Engineer: The target is a C2 domain-containing protein from Bilateria.

Target sequence: MGDICFSLRYVPTTGKLTVNILEAKNLKKMDVGGLSDPYVKLSLMLGGKRIKKKKTTIKKCTLNPYYNESFAFEIPFEHIQKVTLIVTVVDYDRIGTSEAIGRVVLGCSAQGAGLRHWSDMLANPRRPIAQWHTLQEMPEKG

Starting minibinder: GLSPAEQAEADARAIAEFFAQFFPRAGALLKEAGDTMSEEEFDRRYMAIRKELYDQNPGFRFWAQQ

The two are predicted to dock like this:
């Protein structure tokens, strides 16, 4: 599905979570006749609800977008262990329906690289920790 | 060695154990710090909690930091 690189930085005393969406590469081509127009959506989840959403700009006609765009969230230390951050790459469609290419799930209840990256962020206060992630397929209920 | 799936599950357990010990201690430090502890002192003590947990639990070495 492609890969995405972003950094995480958390300051426990202020509760500031900073996500810097750096770039993606090798994104899956969604249209036969053209390249994607990808943007990245960040969804902060708490208790099964999306409490905050942020988006990058849209990069036109590329499967290897470069963003270097930062987003801040305010998450007190008492909540940081309960939230989930979902990073979704979306192929923007001006006329039709935009389609998600893939996502990464981060948090203390995540798995694999998403759990490790979140854990590294918490273990290294005030330092941005960058990591590449392989995009995972969007969940579909049967 | 463990299979990739078994290793991933072992990593997840180690991380969960780390957080179960880390969050109460870090939370207590935050309450003690209040408004008066310098950032330098806070970081030193926060990192000391992490170091102690790493030293006592070798499985926690799956962190990116050396």
């Amino acid at each position: 599905m492609g890969d995405i690189c972003f950094s995480l930085r958390y300051v426990p005393t202020t509760g500031k979570l900073t996500v810097n969406i750096l770039e993606a590469k090798n994104l899956k081509k969604m249209d036969v006749g053209g390249l994607s127009d990808p943007y990245v959506k960040l969804s902060l989840m708490l208790g099964g609800k999306r409490i905050k959403k942020k988006k990058t700009t849209i990069k036109k006609c590329t499967l290897n977008p470069y963003y270097n765009e930062s987003f801040a969230f305010e998450i007190p230390f008492e909540h940081i262990q309960k939230v989930t951050l979902i990073v979704t790459v979306v192929d923007y469609d001006r006329i039709g329906t935009s389609e998600a290419i893939g996502r990464v799930v981060l948090g203390c209840s995540a798995q694999g690289a998403g759990l490790r990256h979140w854990s590294d962020m918490l273990a290294n206060p005030r330092r941005p920790i960058a990591q590449w992630h392989t995009l995972q397929e969007m969940p579909e209920k049967g | 060695g463990l299979s990739p799936a078994e290793q991933a599950e072992a990593d997840a357990r180690a991380i969960a154990e780390f957080f179960a010990q880390f969050f109460p201690r870090a939370g207590a430090l935050l309450k003690e710090a209040g408004d008066t502890m310098s950032e330098e002192e806070f970081d030193r003590r926060y990192m000391a909690i992490r170091k102690e947990l790493y030293d006592q639990n070798p499985g926690f070495r799956f962190w990116a930091q050396q």

Analyst: Every structure and effect on binding here comes from computation, not experiment.

Engineer: The first mutant changes binder Ala26 to Met and Leu30 to Phe. Both original residues touch target Phe77, and Leu30 also meets target Thr13. Would you keep it or drop it?

Analyst: Drop it; predicted binding suffers badly, so the starting design remains the template. No reliable bound arrangement emerges. Extra bulk may crowd Phe77, though either edit could be responsible.

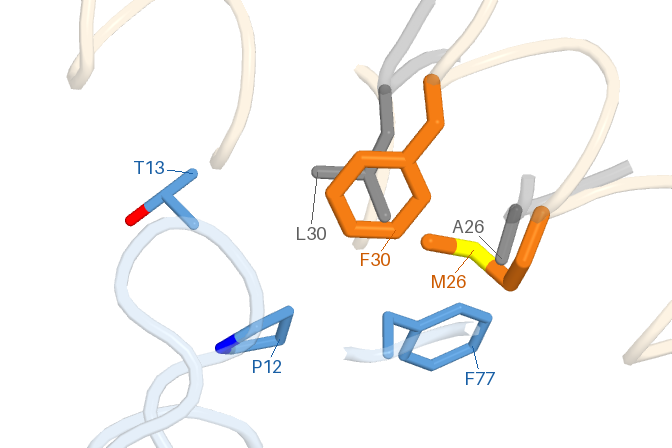
Binder Ala26 to Met and Leu30 to Phe, with old side chains gray, new ones orange, and target Pro12, Thr13 and Phe77 blue. In every panel, a dashed line is a polar contact in that particular model; a bond that most other predictions lack is treated as absent in the text.

Engineer: Binder Phe42 rests against target Pro12 and Thr13. Is binding lost with Phe42 to Leu plus Leu30 to Arg?

Analyst: Yes, predicted binding declines sharply, and the binder's placement becomes uncertain. Adding a charge while removing a ring plausibly disrupts this largely nonpolar patch.

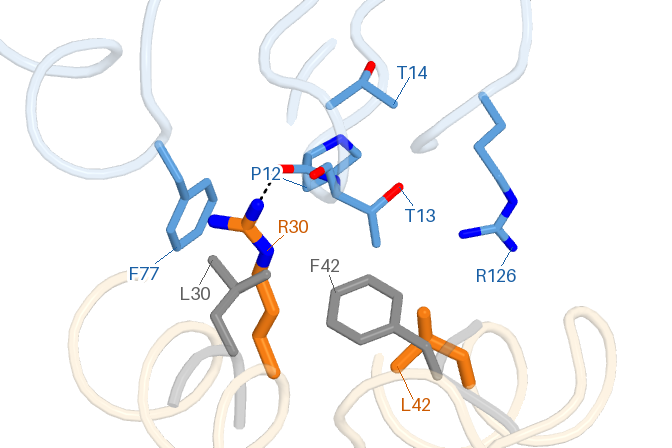
Binder Leu30 to Arg and Phe42 to Leu, with target Pro12, Thr13 and Phe77.

Engineer: Binder Ala12 grazes target Leu115, while binder Ala64 has no lasting contact. If we change Ala12 to Met and Ala64 to Asp, do we lose affinity?

Analyst: No, predicted affinity holds about level, and the template stays. Met12 reaches target Gln111, and Asp64 finds no steady partner. Both positions seem peripheral.

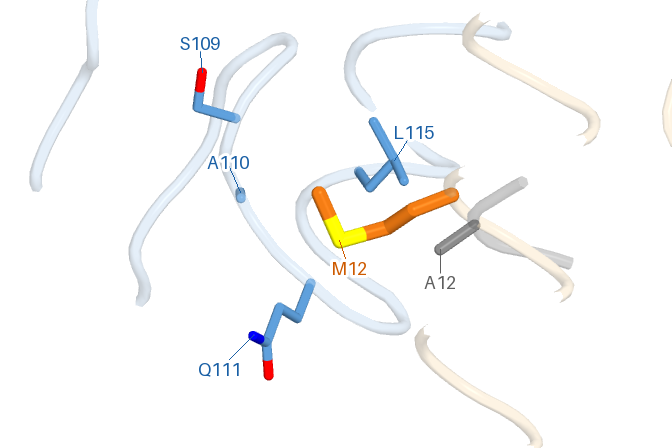
Binder Ala12 to Met, with target Gln111 and Leu115.

Engineer: Does binder Phe42 to Tyr, against target Pro12 and Thr13, weaken or strengthen the grip?

Analyst: Neither; the modelled grip is essentially unchanged, so Phe42 stays. Tyrosine keeps both partners, although binder Phe23 loses target Cys108. The shared aromatic ring probably does the work.

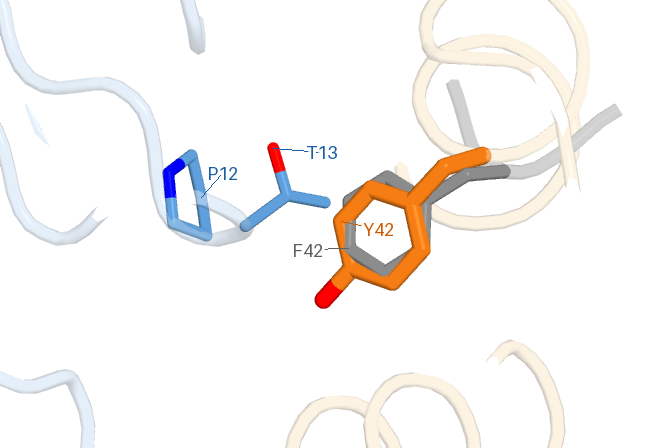
Binder Phe42 to Tyr, with target Pro12 and Thr13.

Engineer: Binder Arg50 lies against target Ala123 and hydrogen-bonds to its backbone. Does Arg50 to Gln, together with Phe42 to Glu, make a better or worse binder?

Analyst: A worse one, by prediction, with no dependable structure to inspect. Glutamate may suit target Pro12 poorly, or glutamine may lack the reach; this mutant cannot separate them.

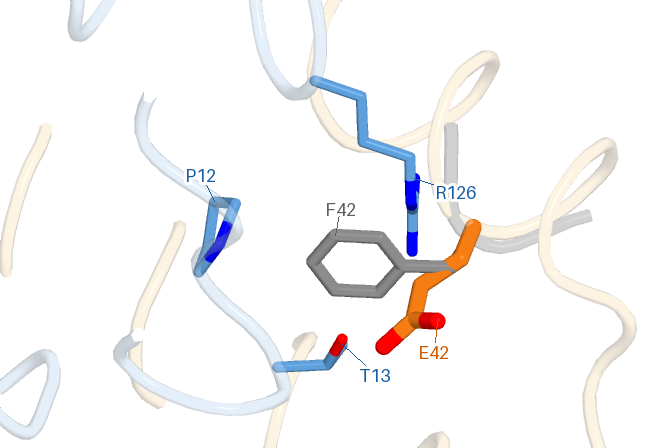
Binder Phe42 to Glu, with target Pro12, Thr13 and Arg126.

Engineer: Trp63, in the binder's third helix, touches target Ser119. Does Trp63 to Gln improve or worsen binding?

Analyst: Neither; the prediction looks neutral, and the template keeps Trp63. Glutamine meets target Asp120 instead, suggesting the large ring is dispensable in this template.

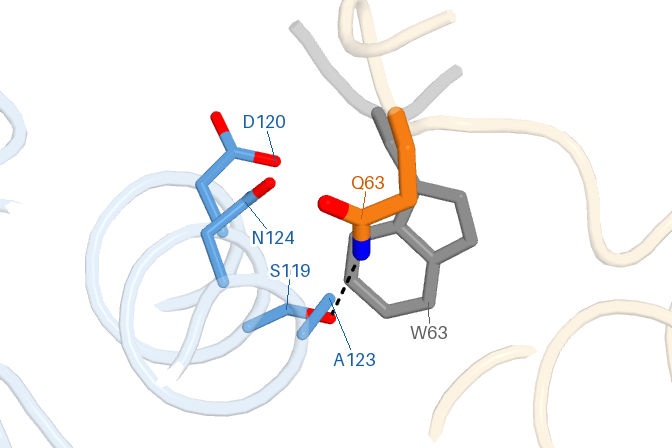
Binder Trp63 to Gln, with target Ser119 and Asp120.

Engineer: Ile15, in the binder's first helix, leans on target Leu115. Would you keep or drop Ile15 to His?

Analyst: Either way; computed binding hardly shifts, so Ile15 stays. Histidine still covers Leu115, which binder Phe19 now touches too. That preserved packing may explain the tolerance.

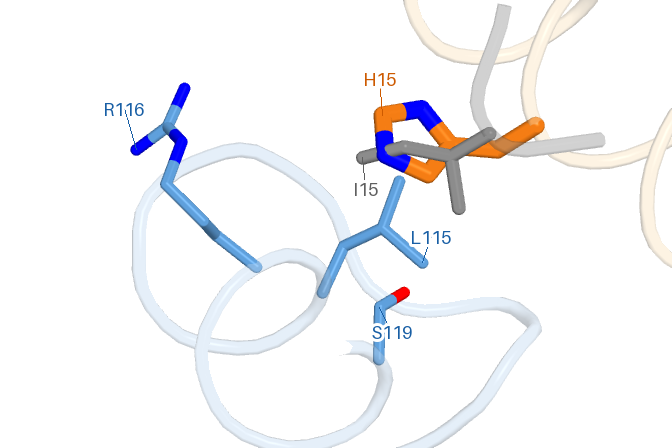
Binder Ile15 to His, with target Leu115, Arg116 and Ser119.

Engineer: Binder Phe19 contacts target Cys108, Ser119 and Leu122, and binder Ala26 contacts target Phe77. Is binding lost with Phe19 to Tyr and Ala26 to Leu?

Analyst: Yes, it is predicted to decline, and the binder has no clear placement. The added hydroxyl could be costly to bury, or leucine too large for alanine's space.

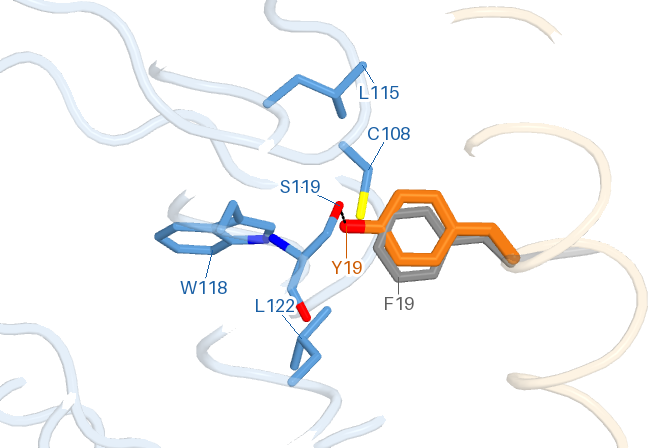
Binder Phe19 to Tyr, with target Cys108, Ser119 and Leu122.

Engineer: Tyr46, in the binder's second helix, sits among target Pro12, Phe77 and Pro125 and hydrogen-bonds to the target's Leu122 backbone. With Tyr46 to Trp, do we lose affinity?

Analyst: No, predicted affinity rises greatly, and this mutant becomes the template. Tryptophan keeps all those contacts, including the hydrogen bond. Binder Phe19, Phe22 and Asp43 also gain contacts with target Leu115, Leu122 and Pro125, respectively. The broader ring probably fills this nonpolar site better while still offering a hydrogen-bond donor.

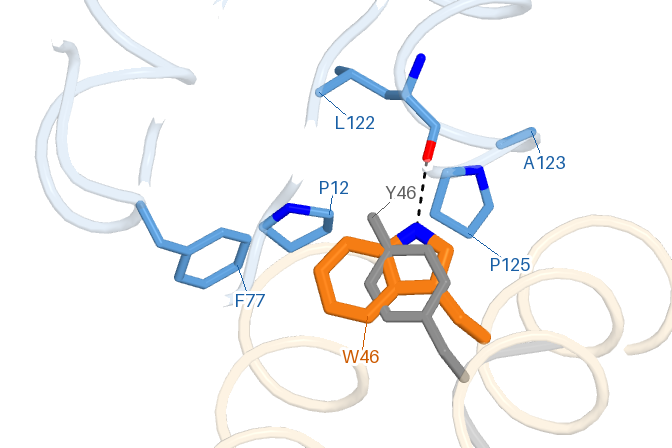
Binder Tyr46 to Trp, with target Pro12, Phe77, Leu122 and Pro125.

Engineer: In this template, binder Phe19 touches target Cys108 and Leu115. Does Phe19 to Leu weaken or strengthen the grip?

Analyst: It weakens the modelled grip greatly. Leucine retains only Cys108. Binder Asp43 and Trp63 lose target Pro125 and Ser119, respectively, and binder Arg50 loses its salt bridge to target Asp120. In this template, the ring may help seat the wider interface.

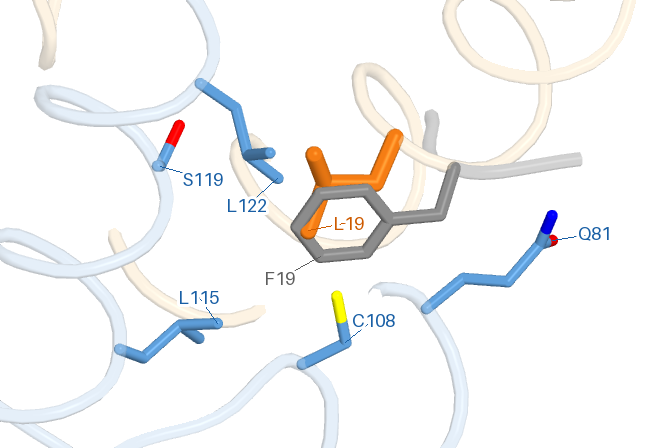
Binder Phe19 to Leu, with target Cys108, Leu115 and Ser119.

Engineer: Besides that salt bridge, the template's Arg50 hydrogen-bonds to target Ser119, at both side chain and backbone, and touches target Ala123. Binder Ile15 still meets target Leu115. Do Arg50 to Asn and Ile15 to His make a better or worse binder?

Analyst: A worse binder is predicted. His15 keeps Leu115 and hydrogen-bonds to Ser119, but Asn50 retains only Ala123, and binder Phe22 and Phe23 leave target Leu122. Since His15 is neutral in the starting design, the shortened residue 50 is the likelier cause.

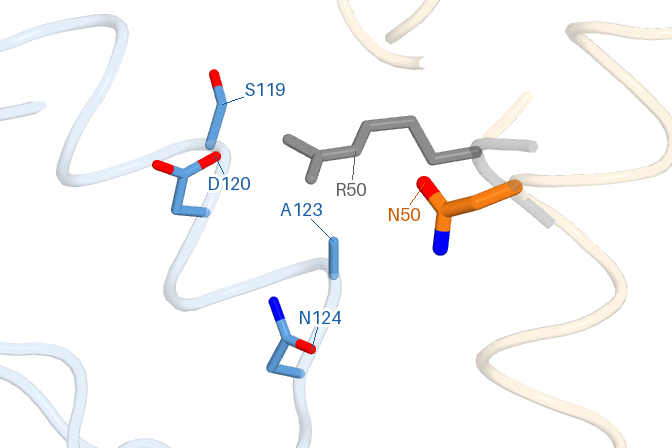
Binder Arg50 to Asn, with target Ser119, Asp120 and Ala123.

Engineer: At that same site, does binder Arg50 to Lys alone improve or worsen binding?

Analyst: It worsens predicted binding severely. Lysine touches only target Ala123, without the hydrogen bonds or salt bridge, and binder Phe22 loses target Leu122. Positive charge alone seems insufficient; arginine's broad, flat end may engage this surface better.

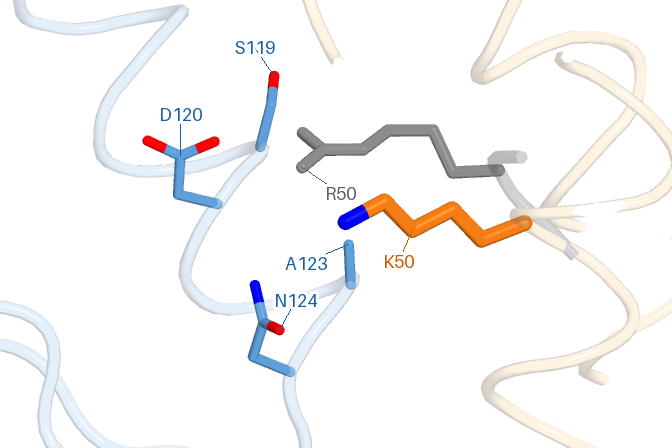
Binder Arg50 to Lys, with target Ser119, Asp120 and Ala123.

Engineer: Binder Phe19 meets target Cys108 and Leu115, while binder Trp63 now meets target Leu115 and Ser119. Would you keep or drop Phe19 to Val with Trp63 to Gln?

Analyst: Drop it; computed binding suffers heavily, with no trustworthy bound structure. Gln63 is tolerated in the starting design, which points toward Val19, but removing both rings around Leu115 could also matter.

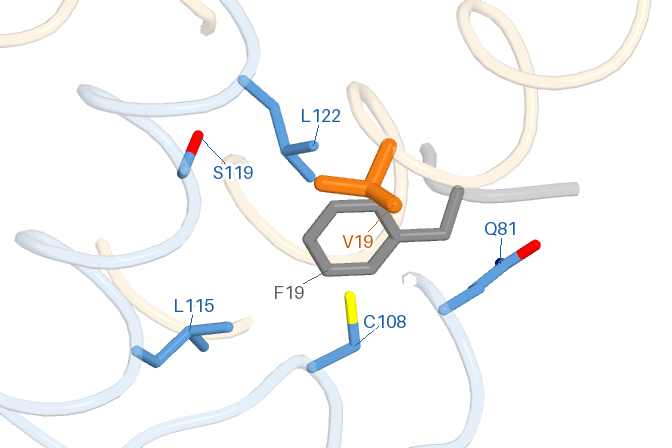
Binder Phe19 to Val, with target Cys108, Leu115 and Ser119.

Engineer: Binder Glu39 lies against target Arg126 in a salt bridge, and binder Ala26 still faces target Phe77. Is binding lost with Glu39 to Asp and Ala26 to Leu?

Analyst: Yes, predicted binding falls steeply. Leu26 still touches Phe77, while Asp39 trades the salt bridge for a backbone hydrogen bond with Arg126. Binder Arg50 gains hydrogen bonds to target Ala123 and Asn124 but loses its bridge to target Asp120, and binder Phe19 leaves target Leu115. A bulkier residue 26 or a shorter acid may shift the binder; neither edit is isolated.

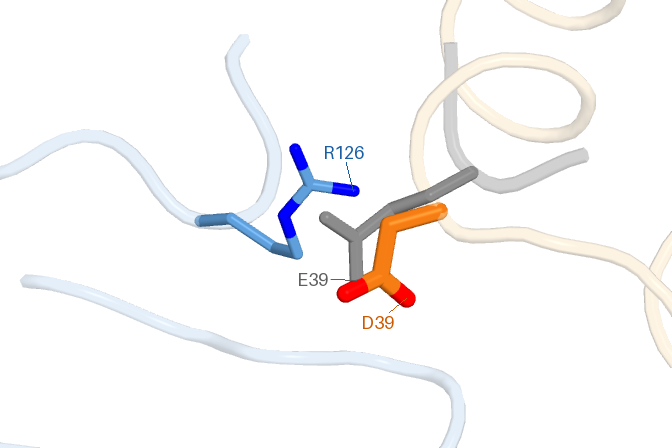
Binder Glu39 to Asp, with target Arg126.

Engineer: Binder Met47 touches target Asn124 and Pro125, and binder Arg50 engages target Ser119, Asp120 and Ala123. If we change Met47 to Arg and Arg50 to Trp, do we lose affinity?

Analyst: No, a large gain is predicted, making this mutant the template. Trp50 covers target Ser119, Leu122 and Ala123, while binder Phe22 and Phe23 give up Leu122. Arg47 keeps Pro125 but approaches the like-charged target Arg127, and binder Trp63 adds a backbone hydrogen bond with target Arg116. Broad, flat packing may more than replace Arg50's polar bonds, though the gain belongs to the pair.

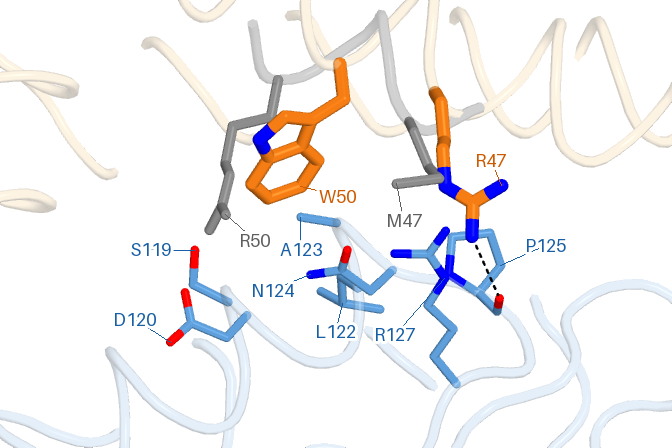
Binder Met47 to Arg and Arg50 to Trp, with target Ser119, Leu122, Ala123, Pro125 and Arg127.

Engineer: Binder Phe19 still rests on target Cys108 and Leu115. Does Phe19 to Ser improve or worsen binding?

Analyst: Neither; it looks neutral in the prediction, so the template stays. Serine only brushes target Gln81, and binder Phe23 trades target Cys108 for Leu122. The contacts do not explain why serine is tolerated when leucine is so costly; perhaps the newer template depends less on position 19.

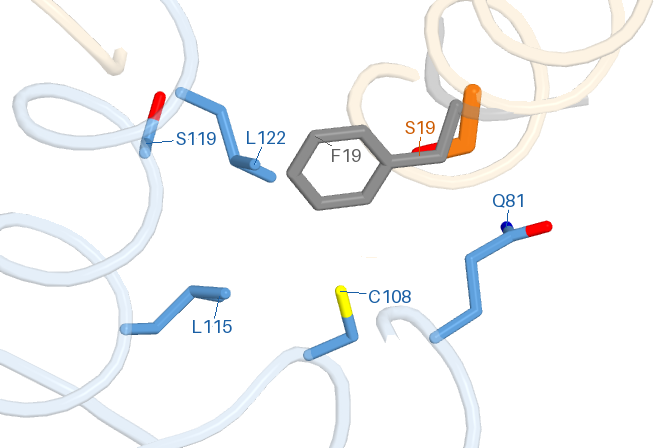
Binder Phe19 to Ser, with target Gln81, Cys108 and Leu115.

Engineer: Which design comes out best overall?

Analyst: The one carrying Tyr46 to Trp, Met47 to Arg and Arg50 to Trp, predicted to bind far better than the start: GLSPAEQAEADARAIAEFFAQFFPRAGALLKEAGDTMSEEEFDRRWRAIWKELYDQNPGFRFWAQQ

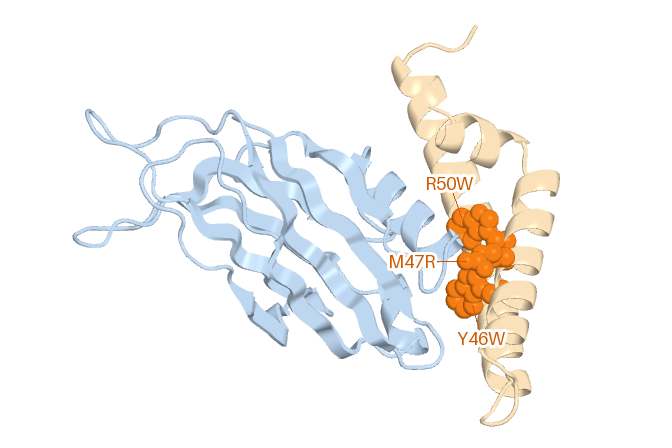
The final complex, with the target pale blue, the binder pale orange and the changed side chains as orange spheres.

Engineer: What does this target want from a binder?

Analyst: The predictions favor broad aromatic packing from the binder's second helix. Trp46 sits among target Pro12, Phe77 and Pro125 and bonds to the Leu122 backbone, while Trp50, introduced with Arg47, covers target Ser119, Leu122 and Ala123. Binder position 42 accepts Phe or Tyr, and binder Glu39 and Asp43 pair with target Arg126.

On the binder's first helix, Phe23, Ala26 and Leu30 surround target Phe77 with nonpolar side chains, though Phe23 is untested. Binder positions 12, 15, 63 and 64 look tolerant in the starting design, and the need for Phe19 depends on the template.

The predictions argue against Lys at binder position 50. From paired edits only, they also discourage short polar residues there, extra bulk at 26, Phe or Arg at 30, a shorter acid at 39 and losing the ring at 42.